Nanobody variants against an alphaproteobacterial Omp19 domain-containing protein

A tryptophan, with its broad indole ring, is the most distinctive residue of the site considered here. It lies among strands and loops of an alkaline proteinase inhibitor/outer membrane lipoprotein Omp19 domain-containing protein from Alphaproteobacteria, and the binder is a 125-residue nanobody. All structures and binding effects described here are predicted by computation, and none should be taken as a laboratory result.

Target sequence: MFADVGAAHAQNYAWRTDVLPSLEGTWVKRGQDCTKDTSLIMIFSAGGYRWRKAPTDWGYARGKYSWQQGATSTAFRLQRFNVESGADFLFTVVGDEMRKFTYASGRLVRFERCPD

Starting nanobody sequence: QVQLVESGGGVVQTGDSLMLSCTVSGHDISNYDVGWFRQTPRKQREFVAAISDDGTSTIYGNSVKGRFTVSRDNAKNMVYLRMNSLKPEDTAVYFCAVDTNLDILRVPSSAYDYWGQGTQVTVSS

Computed backbone of the complex, before any changes:
């Protein structure tokens, strides 16, 4: 009895605007300082996330999350012109660590929670 | 403001090697994945190679795999493209570009945030 390989995280969770509660907030790339404008920051909220491209330049990714009550991870799908597609990222929260996994590349980047 | 400048282009012969450099100013390159692209007047911009922010992952386009090597020296804020066994079909303007979201090593050029002006490489028969 086995889950589908490569699609094990593609269970039929609804795509929603609500951010996973444990993911919401501000995160810095592992080992960097949340107070420095040279640091890679990600900020998650309803409807998408922002990230620092450069000291005074920010990006924004609109999209939807897919997670169930009590989950520690969420898929994220970027907003597109056409019909719905699969997940672009998997965000996993373990305490004060967040892991960003990119499905298309297999890339994993680790972040740490910033203090409020 | 972030600026990227390519250098090292030129005219070489089939079979030669050439190394391109990309210098980044205005920010720390260690926060960026870096991609190399190339363009001829008659073709869409082609992905060449990419390297992760810490240098531990690299990806190559099928037409250059085995011949080109991408590398980086974060202390010098530089990324390199070593091109071996050059062929006439490698003739193009070569661009470096950075992905600030650290999510994409091989996606279309539209995913890269900052771009250099390009350096011409011409490979003669």
């Amino acid at each position: 009895m086995f889950a589908d390989v490569g699609a094990a995280h593609a269970q039929n969770y609804a795509w929603r605007t609500d951010v996973l509660p444990s993911l919401e907030g501000t995160w810095v790339k592992r080992g960097q300082d949340c107070t420095k404008d040279t640091s890679l920051i990600m900020i998650f909220s309803a409807g998408g996330y922002r990230w620092r491209k450069a000291p005074t330049d920010w990006g924004y990714a609109r999209g939807k999350y897919s997670w169930q009550q009590g989950a520690t991870s969420t898929a994220f799908r970027l907003q597109r012109f056409n019909v719905e597609s699969g997940a672009d990222f998997l965000f996993t929260v373990v305490g004060d660590e967040m892991r960003k996994f990119t499905y298309a590349s297999g890339r994993l980047v680790r972040f740490e929670r910033c203090p409020d | 403001q972030v600026q990227l400048v390519e250098s090292g282009g030129g005219v070489v012969q089939t079979g030669d090697s050439l190394m391109l450099s990309c210098t980044v100013s205005g920010h720390d390159i260690s926060n960026y994945d870096v991609g190399w692209f190339r363009q001829t007047p008659r073709k869409q911009r082609e992905f060449v190679a990419a390297i992760s922010d810490d240098g531990t992952s690299t990806i190559y386009g099928n037409s250059v795999k085995g011949r080109f090597t991408v590398s980086r020296d974060n202390a010098k804020n530089m990324v390199y493209l070593r091109m071996n066994s050059l062929k006439p079909e490698d003739t193009a303007v070569y661009f470096c570009a950075v992905d600030t979201n650290l999510d994409i090593l091989r996606v279309p050029s539209s995913a890269y945030d900052y771009w250099g002006q390009g350096t011409q490489v011409t490979v003669s028969s």

Numbering runs sequentially along each chain and follows no antibody scheme. The tryptophan is the target's Trp51, which meets the nanobody's CDR3, while CDR1 and CDR2 reach neighbouring parts of the surface. Mutations are always in the nanobody, and each variant is compared with the parent sequence, the best design up to that point.

The D33Q variant ranks lower than the starting design. Asp33 in CDR1 forms a salt bridge with the target's Arg107, whereas the neutral glutamine holds no lasting contact. In CDR3, Asn101 also loses contacts with the target's Trp51 and Lys100, and Leu102 with the target's Val109. An amide appears to be a poor substitute for a carboxylate beside this arginine.

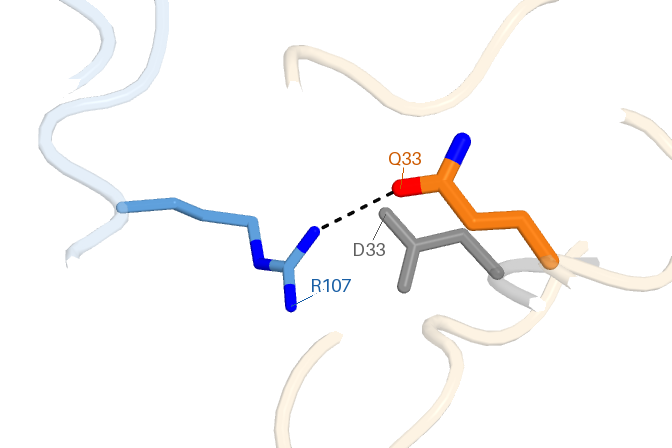
D33Q is shown with the target's Arg107, with the old side chain in gray, the new one in orange and target residues in blue. In every panel, a dashed line is a polar contact in that particular model; the text goes by what most predictions agree on, which may be fewer bonds.

With D53V, the design ranks far lower. The nanobody's Asp53, in CDR2, forms salt bridges with both Lys29 and Arg107 of the target. Valine can pair with neither, and the variant has no reliably predicted pose. One acid shared between two positive charges probably helps to fix the nanobody in place.

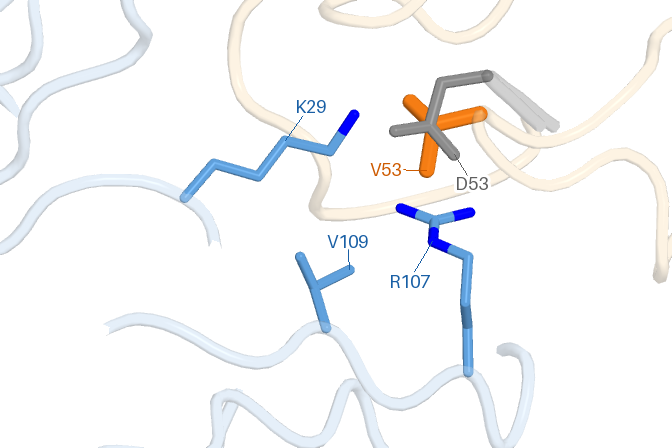
D53V is shown with the target's Lys29, Arg107 and Val109.

S30D/L102E ranks lower than the parent sequence. Position 30 in CDR1 keeps its backbone hydrogen bond to the target's Lys29. In CDR3, Leu102 packs against the target's Lys29, Leu40 and Val109, and glutamate exchanges this for a salt bridge to Lys29 and a backbone hydrogen bond to Arg107. The new polar contacts may not repay the lost nonpolar packing, although neither mutation is tested alone.

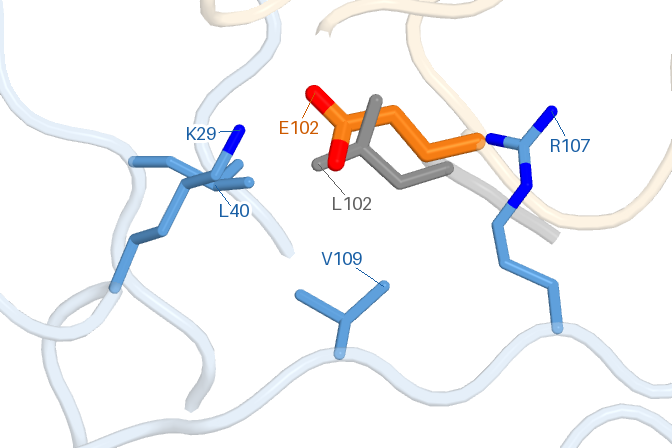
L102E is shown with the target's Lys29, Leu40, Arg107 and Val109.

Combining N31S/S52N/Y114K gives a far lower rank, and the complex cannot be modelled with confidence. In the parent sequence, Asn31 of CDR1 hydrogen bonds to the target's Gln32 and the backbone of Thr38, while Ser52 of CDR2 only grazes the target's Arg107. Tyr114 of CDR3 rests on the target's Lys53 and Ala54 and hydrogen bonds to its Asp57. Two well-connected residues change at once, so this variant cannot separate their effects.

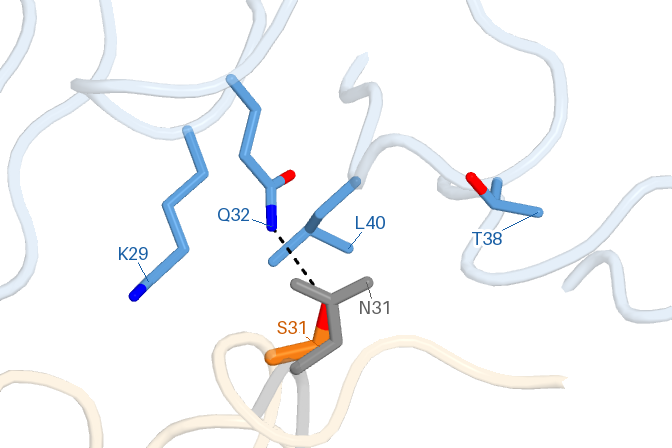
N31S is shown with the target's Lys29, Gln32, Thr38 and Leu40.

The CDR3 pair I104K/S109P ranks far higher and becomes the parent sequence. Neither original residue has a steady contact with the target. The new lysine only brushes the target's Ser105 and Arg107, the proline stays clear, and the nanobody's Leu102 gains packing against Arg107. These contacts hardly explain so large a gain. Proline restricts the backbone and might steady the loop, but either mutation could be responsible.

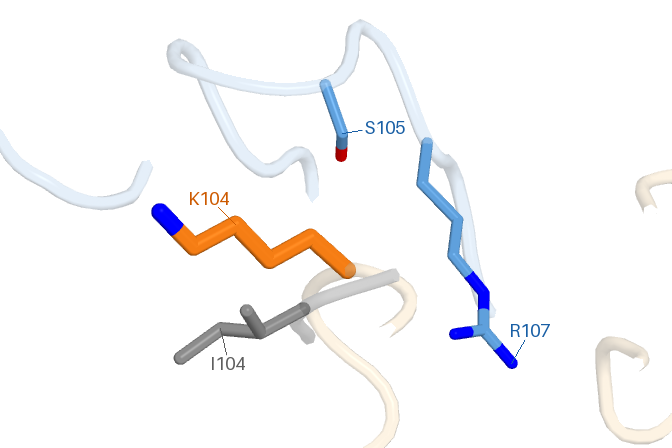
I104K is shown with the target's Ser105 and Arg107.

T100Q/L102Y/D113Y, also within CDR3, ranks far lower. The nanobody's Thr100 hydrogen bonds to the target's Trp51 and packs against Lys53, whereas glutamine bonds to Gln32 and the backbones of Thr38 and Lys53. Tyr102 keeps the target's Leu40 and Val109 but trades Lys29 and Arg107 for Trp51 and Lys100. Tyr113 lies against the target's Lys53, Ala54 and Asp57, without the salt bridge that Asp113 makes to Lys53.

The pose shifts, and although the nanobody's Asp99 now pairs with the target's Lys53, its Ser30 and Asn101 lose contacts. Three larger side chains seem to displace the nanobody from a better fit.

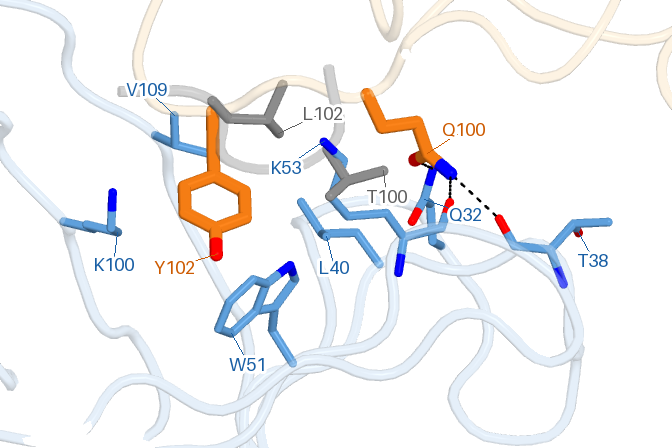
L102Y and T100Q are shown with the target's Gln32, Thr38, Leu40, Trp51, Lys53, Lys100 and Val109.

For H27R/Y114E the rank is far lower, and no dependable pose emerges. His27 in CDR1 packs against the target's Thr38, Ala54 and Pro55 and hydrogen bonds to the Thr38 backbone. Both it and Tyr114 thus lay a ring against the target's Ala54, and the variant replaces both with flexible, charged chains. The glutamate could also be repelled by the target's Asp57.

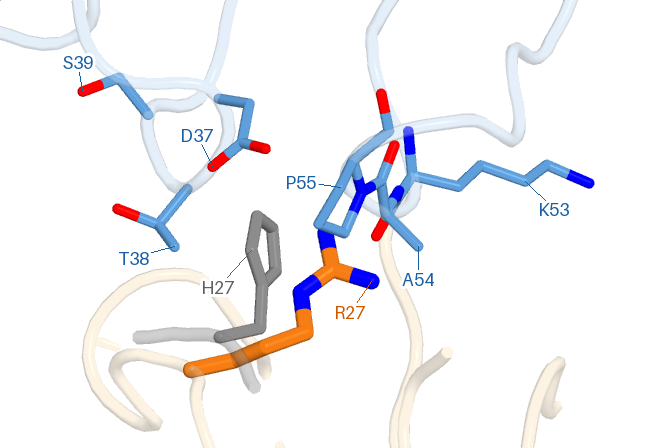
H27R is shown with the target's Asp37, Thr38, Ser39, Lys53, Ala54 and Pro55, with the variant laid onto the parent's pose.

On its own, H27R ranks lower. Arginine still touches the target's Thr38 but gives up the hydrogen bond and the packing with Ala54 and Pro55, suggesting that the compact ring suits this spot better. The decline is smaller than for the preceding pair, which implies that Y114E adds to the loss there.

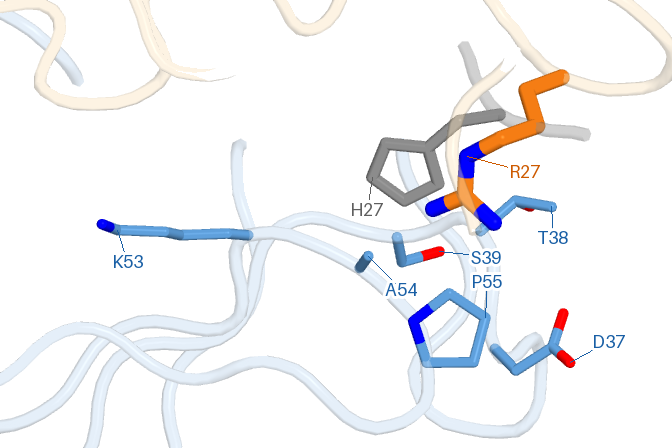
H27R is shown with the target's Asp37, Thr38, Ser39, Lys53, Ala54 and Pro55.

The neighbouring CDR1 mutations Y32Q/D33Q together rank far lower, leaving the pose uncertain. Tyr32 makes only marginal contact with the target's Lys53 in the parent sequence, while Asp33 supplies its salt bridge to Arg107. D33Q alone costs less in the starting design, so Y32Q may contribute, though the two backgrounds differ.

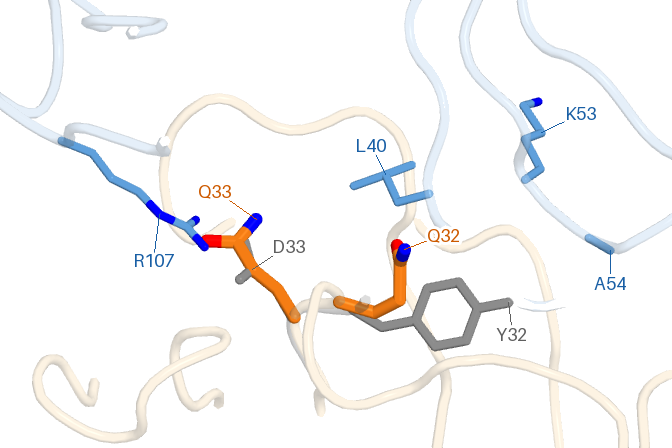
D33Q and Y32Q are shown with the target's Leu40, Lys53, Ala54 and Arg107, with the variant laid onto the parent's pose.

Y114G ranks far lower as a single mutation. Glycine retains neither the tyrosine's packing against the target's Lys53 and Ala54 nor its hydrogen bond to Asp57. The tyrosine side chain appears to be a major support of the interface, although glycine may also loosen the backbone.

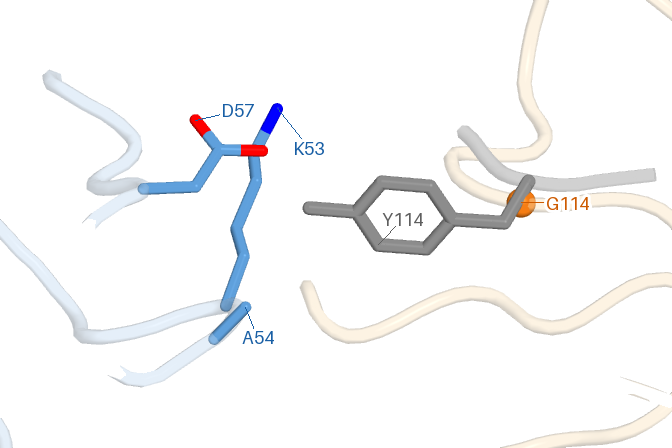
Y114G is shown with the target's Lys53, Ala54 and Asp57.

A far lower rank also follows Y114K. The lysine forms a salt bridge with the target's Asp57, but the packing against Lys53 and Ala54 is gone. Taken with the glycine variant, this suggests that a polar link to Asp57 is insufficient without the flat surface of the ring.

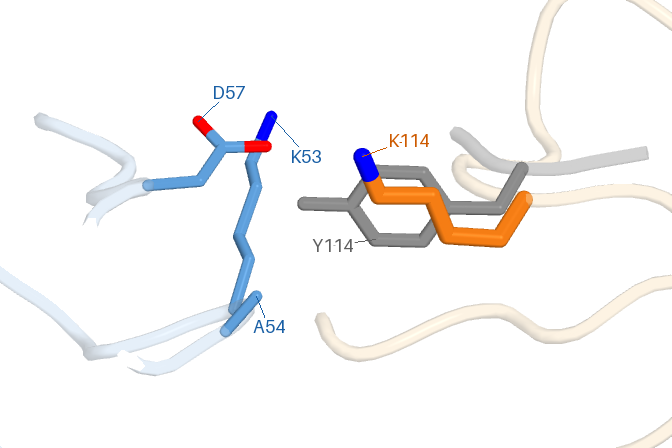
Y114K is shown with the target's Lys53, Ala54 and Asp57.

D33T/D53P/Y114F ranks far lower and yields no trustworthy pose. It removes both nanobody aspartates that pair with the target's Arg107, one of which also engages Lys29, along with the hydroxyl available to the target's Asp57. Losing the acids could account for the result, so whether phenylalanine can serve at position 114 remains open.

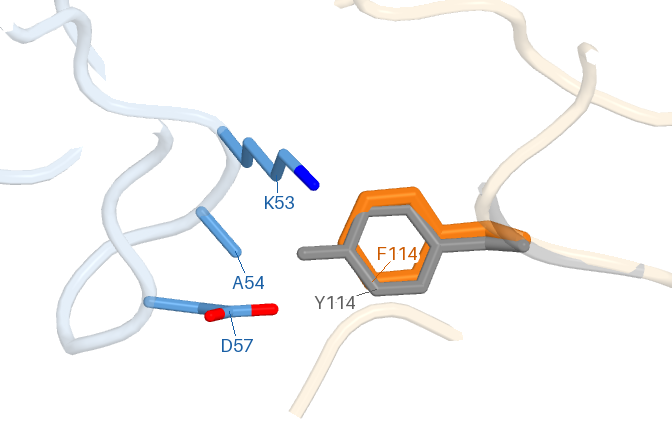
Y114F is shown with the target's Lys53, Ala54 and Asp57, with the variant laid onto the parent's pose.

The one-carbon extension D33E ranks lower. Glutamate keeps the charge but only skims the target's Arg107, which gains a salt bridge from the nanobody's Asp54. Asn101 gains a hydrogen bond to the target's Tyr49, but Leu102 loses packing with Lys29 and Arg107, and Asp103 with the target's Thr102. Position 33 seems to need the short reach of aspartate as well as its charge.

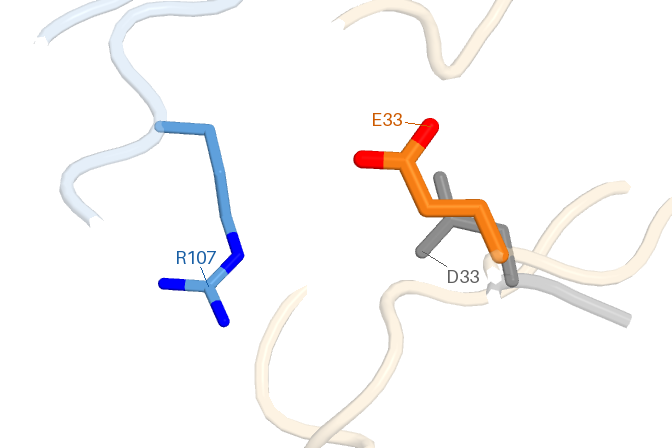
D33E is shown with the target's Arg107.

D53E/Y114D falls far below the parent sequence in rank. Glu53 preserves both salt bridges, to the target's Lys29 and Arg107, and adds packing against Lys29, although the nanobody's Ser30 loses its backbone bond to that lysine. Asp114 keeps none of the tyrosine's contacts. Given the single mutations at position 114, the missing ring is the likelier cause, but D53E is not shown to be harmless.

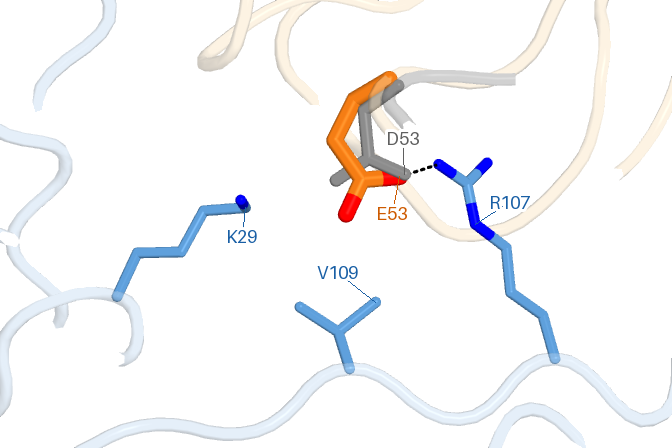
D53E is shown with the target's Lys29, Arg107 and Val109.

With L102I/Y114R, the rank is again far lower, and the nanobody cannot be placed with confidence. Isoleucine moves the branch point of a side chain that packs against the target's Lys29, Leu40, Arg107 and Val109, while arginine replaces the ring lying on Lys53 and Ala54. Since losing Tyr114 is costly by itself, little can be inferred about isoleucine.

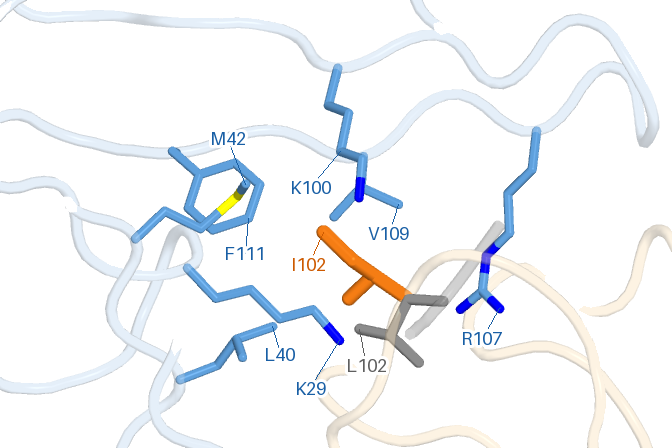
L102I is shown with the target's Lys29, Leu40, Met42, Lys100, Arg107, Val109 and Phe111.

Y32I ranks about level with the parent sequence and is not carried forward. The tyrosine's faint contact with the target's Lys53 disappears. His27 trades packing with the target's Thr38 for a hydrogen bond to the Lys53 backbone, Asp28 moves against Thr38, and Leu102 loses the target's Lys29 and Val109. The ring at position 32 appears dispensable, at least when another bulky hydrophobic residue takes its place.

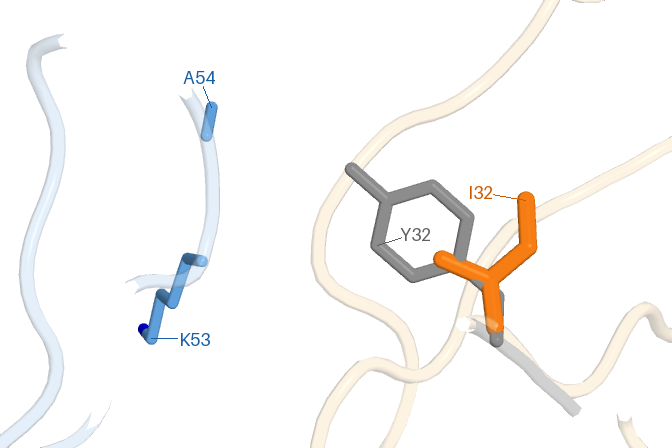
Y32I is shown with the target's Lys53 and Ala54.

N101K in CDR3 ranks higher and is adopted as the parent sequence. Like the asparagine, the lysine packs against the target's Trp51 and makes a backbone hydrogen bond to the target's Lys100, while Leu102 loses its contact with Val109. Lysine's methylene chain may lie more favourably along the indole, or its charge may interact with the ring, but the contacts alone do not account for the gain.

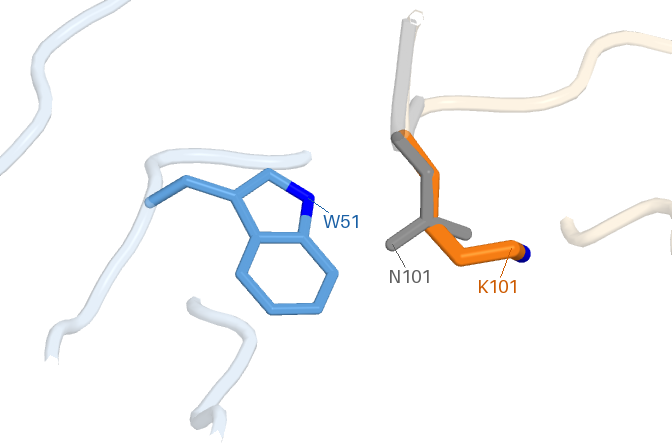
N101K is shown with the target's Trp51.

S52D/T100S/P108D ranks higher, and all three mutations are kept. Ser100 retains a hydrogen bond to the target's Trp51 and the packing against Lys53, though not the additional backbone bond that threonine makes to Trp51. Asp52, like the serine before it, barely reaches the target's Arg107, and position 108 in CDR3 makes no stable contact before or after. The nanobody's Tyr32 now packs against the target's Lys53. Added negative charge may suit this basic surface, but no single mutation can be credited.

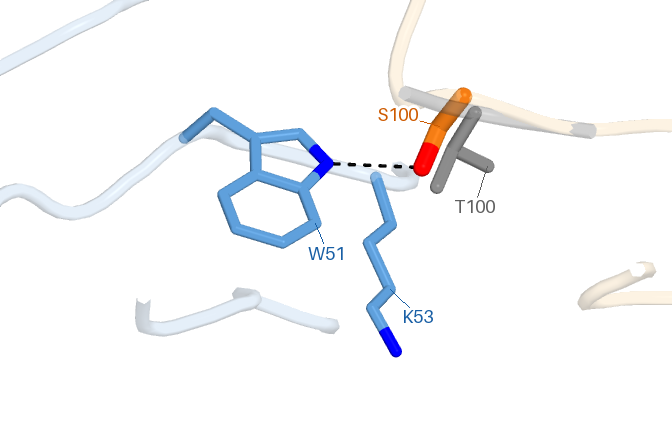
T100S is shown with the target's Trp51 and Lys53.

This variant is the best design overall. It carries S52D/T100S/N101K/I104K/P108D/S109P, ranks far higher than the starting design and has a confidently predicted interface.

Final nanobody sequence: QVQLVESGGGVVQTGDSLMLSCTVSGHDISNYDVGWFRQTPRKQREFVAAIDDDGTSTIYGNSVKGRFTVSRDNAKNMVYLRMNSLKPEDTAVYFCAVDSKLDKLRVDPSAYDYWGQGTQVTVSS

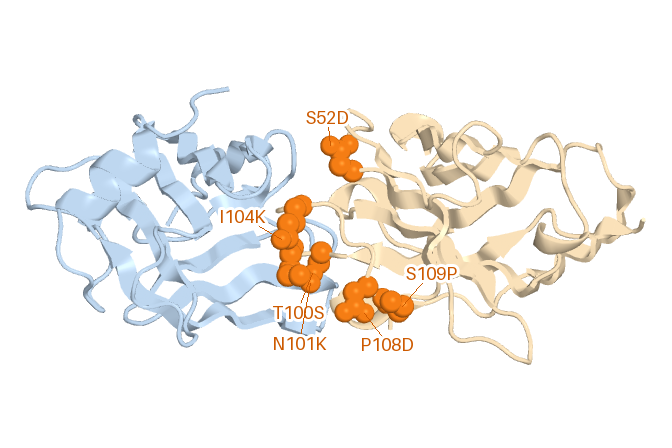
The final complex is shown with the target in pale blue, the nanobody in pale orange and the side chains that differ from the start as orange spheres.

The predictions favour a binder that meets the target's positive charges with well-placed acids: Asp33 for Arg107, Asp53 for both Lys29 and Arg107, and Asp113 for Lys53, although Asp113 is never changed alone. They also favour two rings, with Tyr114 over the target's Lys53 and Ala54 and within bonding distance of Asp57, and His27 against Thr38 and Pro55. At the target's Trp51, the best design places a small hydroxyl residue at position 100 and lysine at 101. It retains Leu102 against the target's Leu40 and Val109, Asn31 bonded to Gln32 and Thr38, and Asp103 beside Phe89, Thr102 and Ser105, though none of these is tested singly.

The changes to avoid, on these predictions, are removing the charge at nanobody position 33 or 53, lengthening Asp33, enlarging positions 100, 102 and 113 together, and trading the ring at 27 or 114 for a flexible charged chain, even one that forms a salt bridge. The computed gains come from variants that preserve the salt bridges and both rings while adjusting the residues beside Trp51 and positions with little direct contact, mostly in CDR3.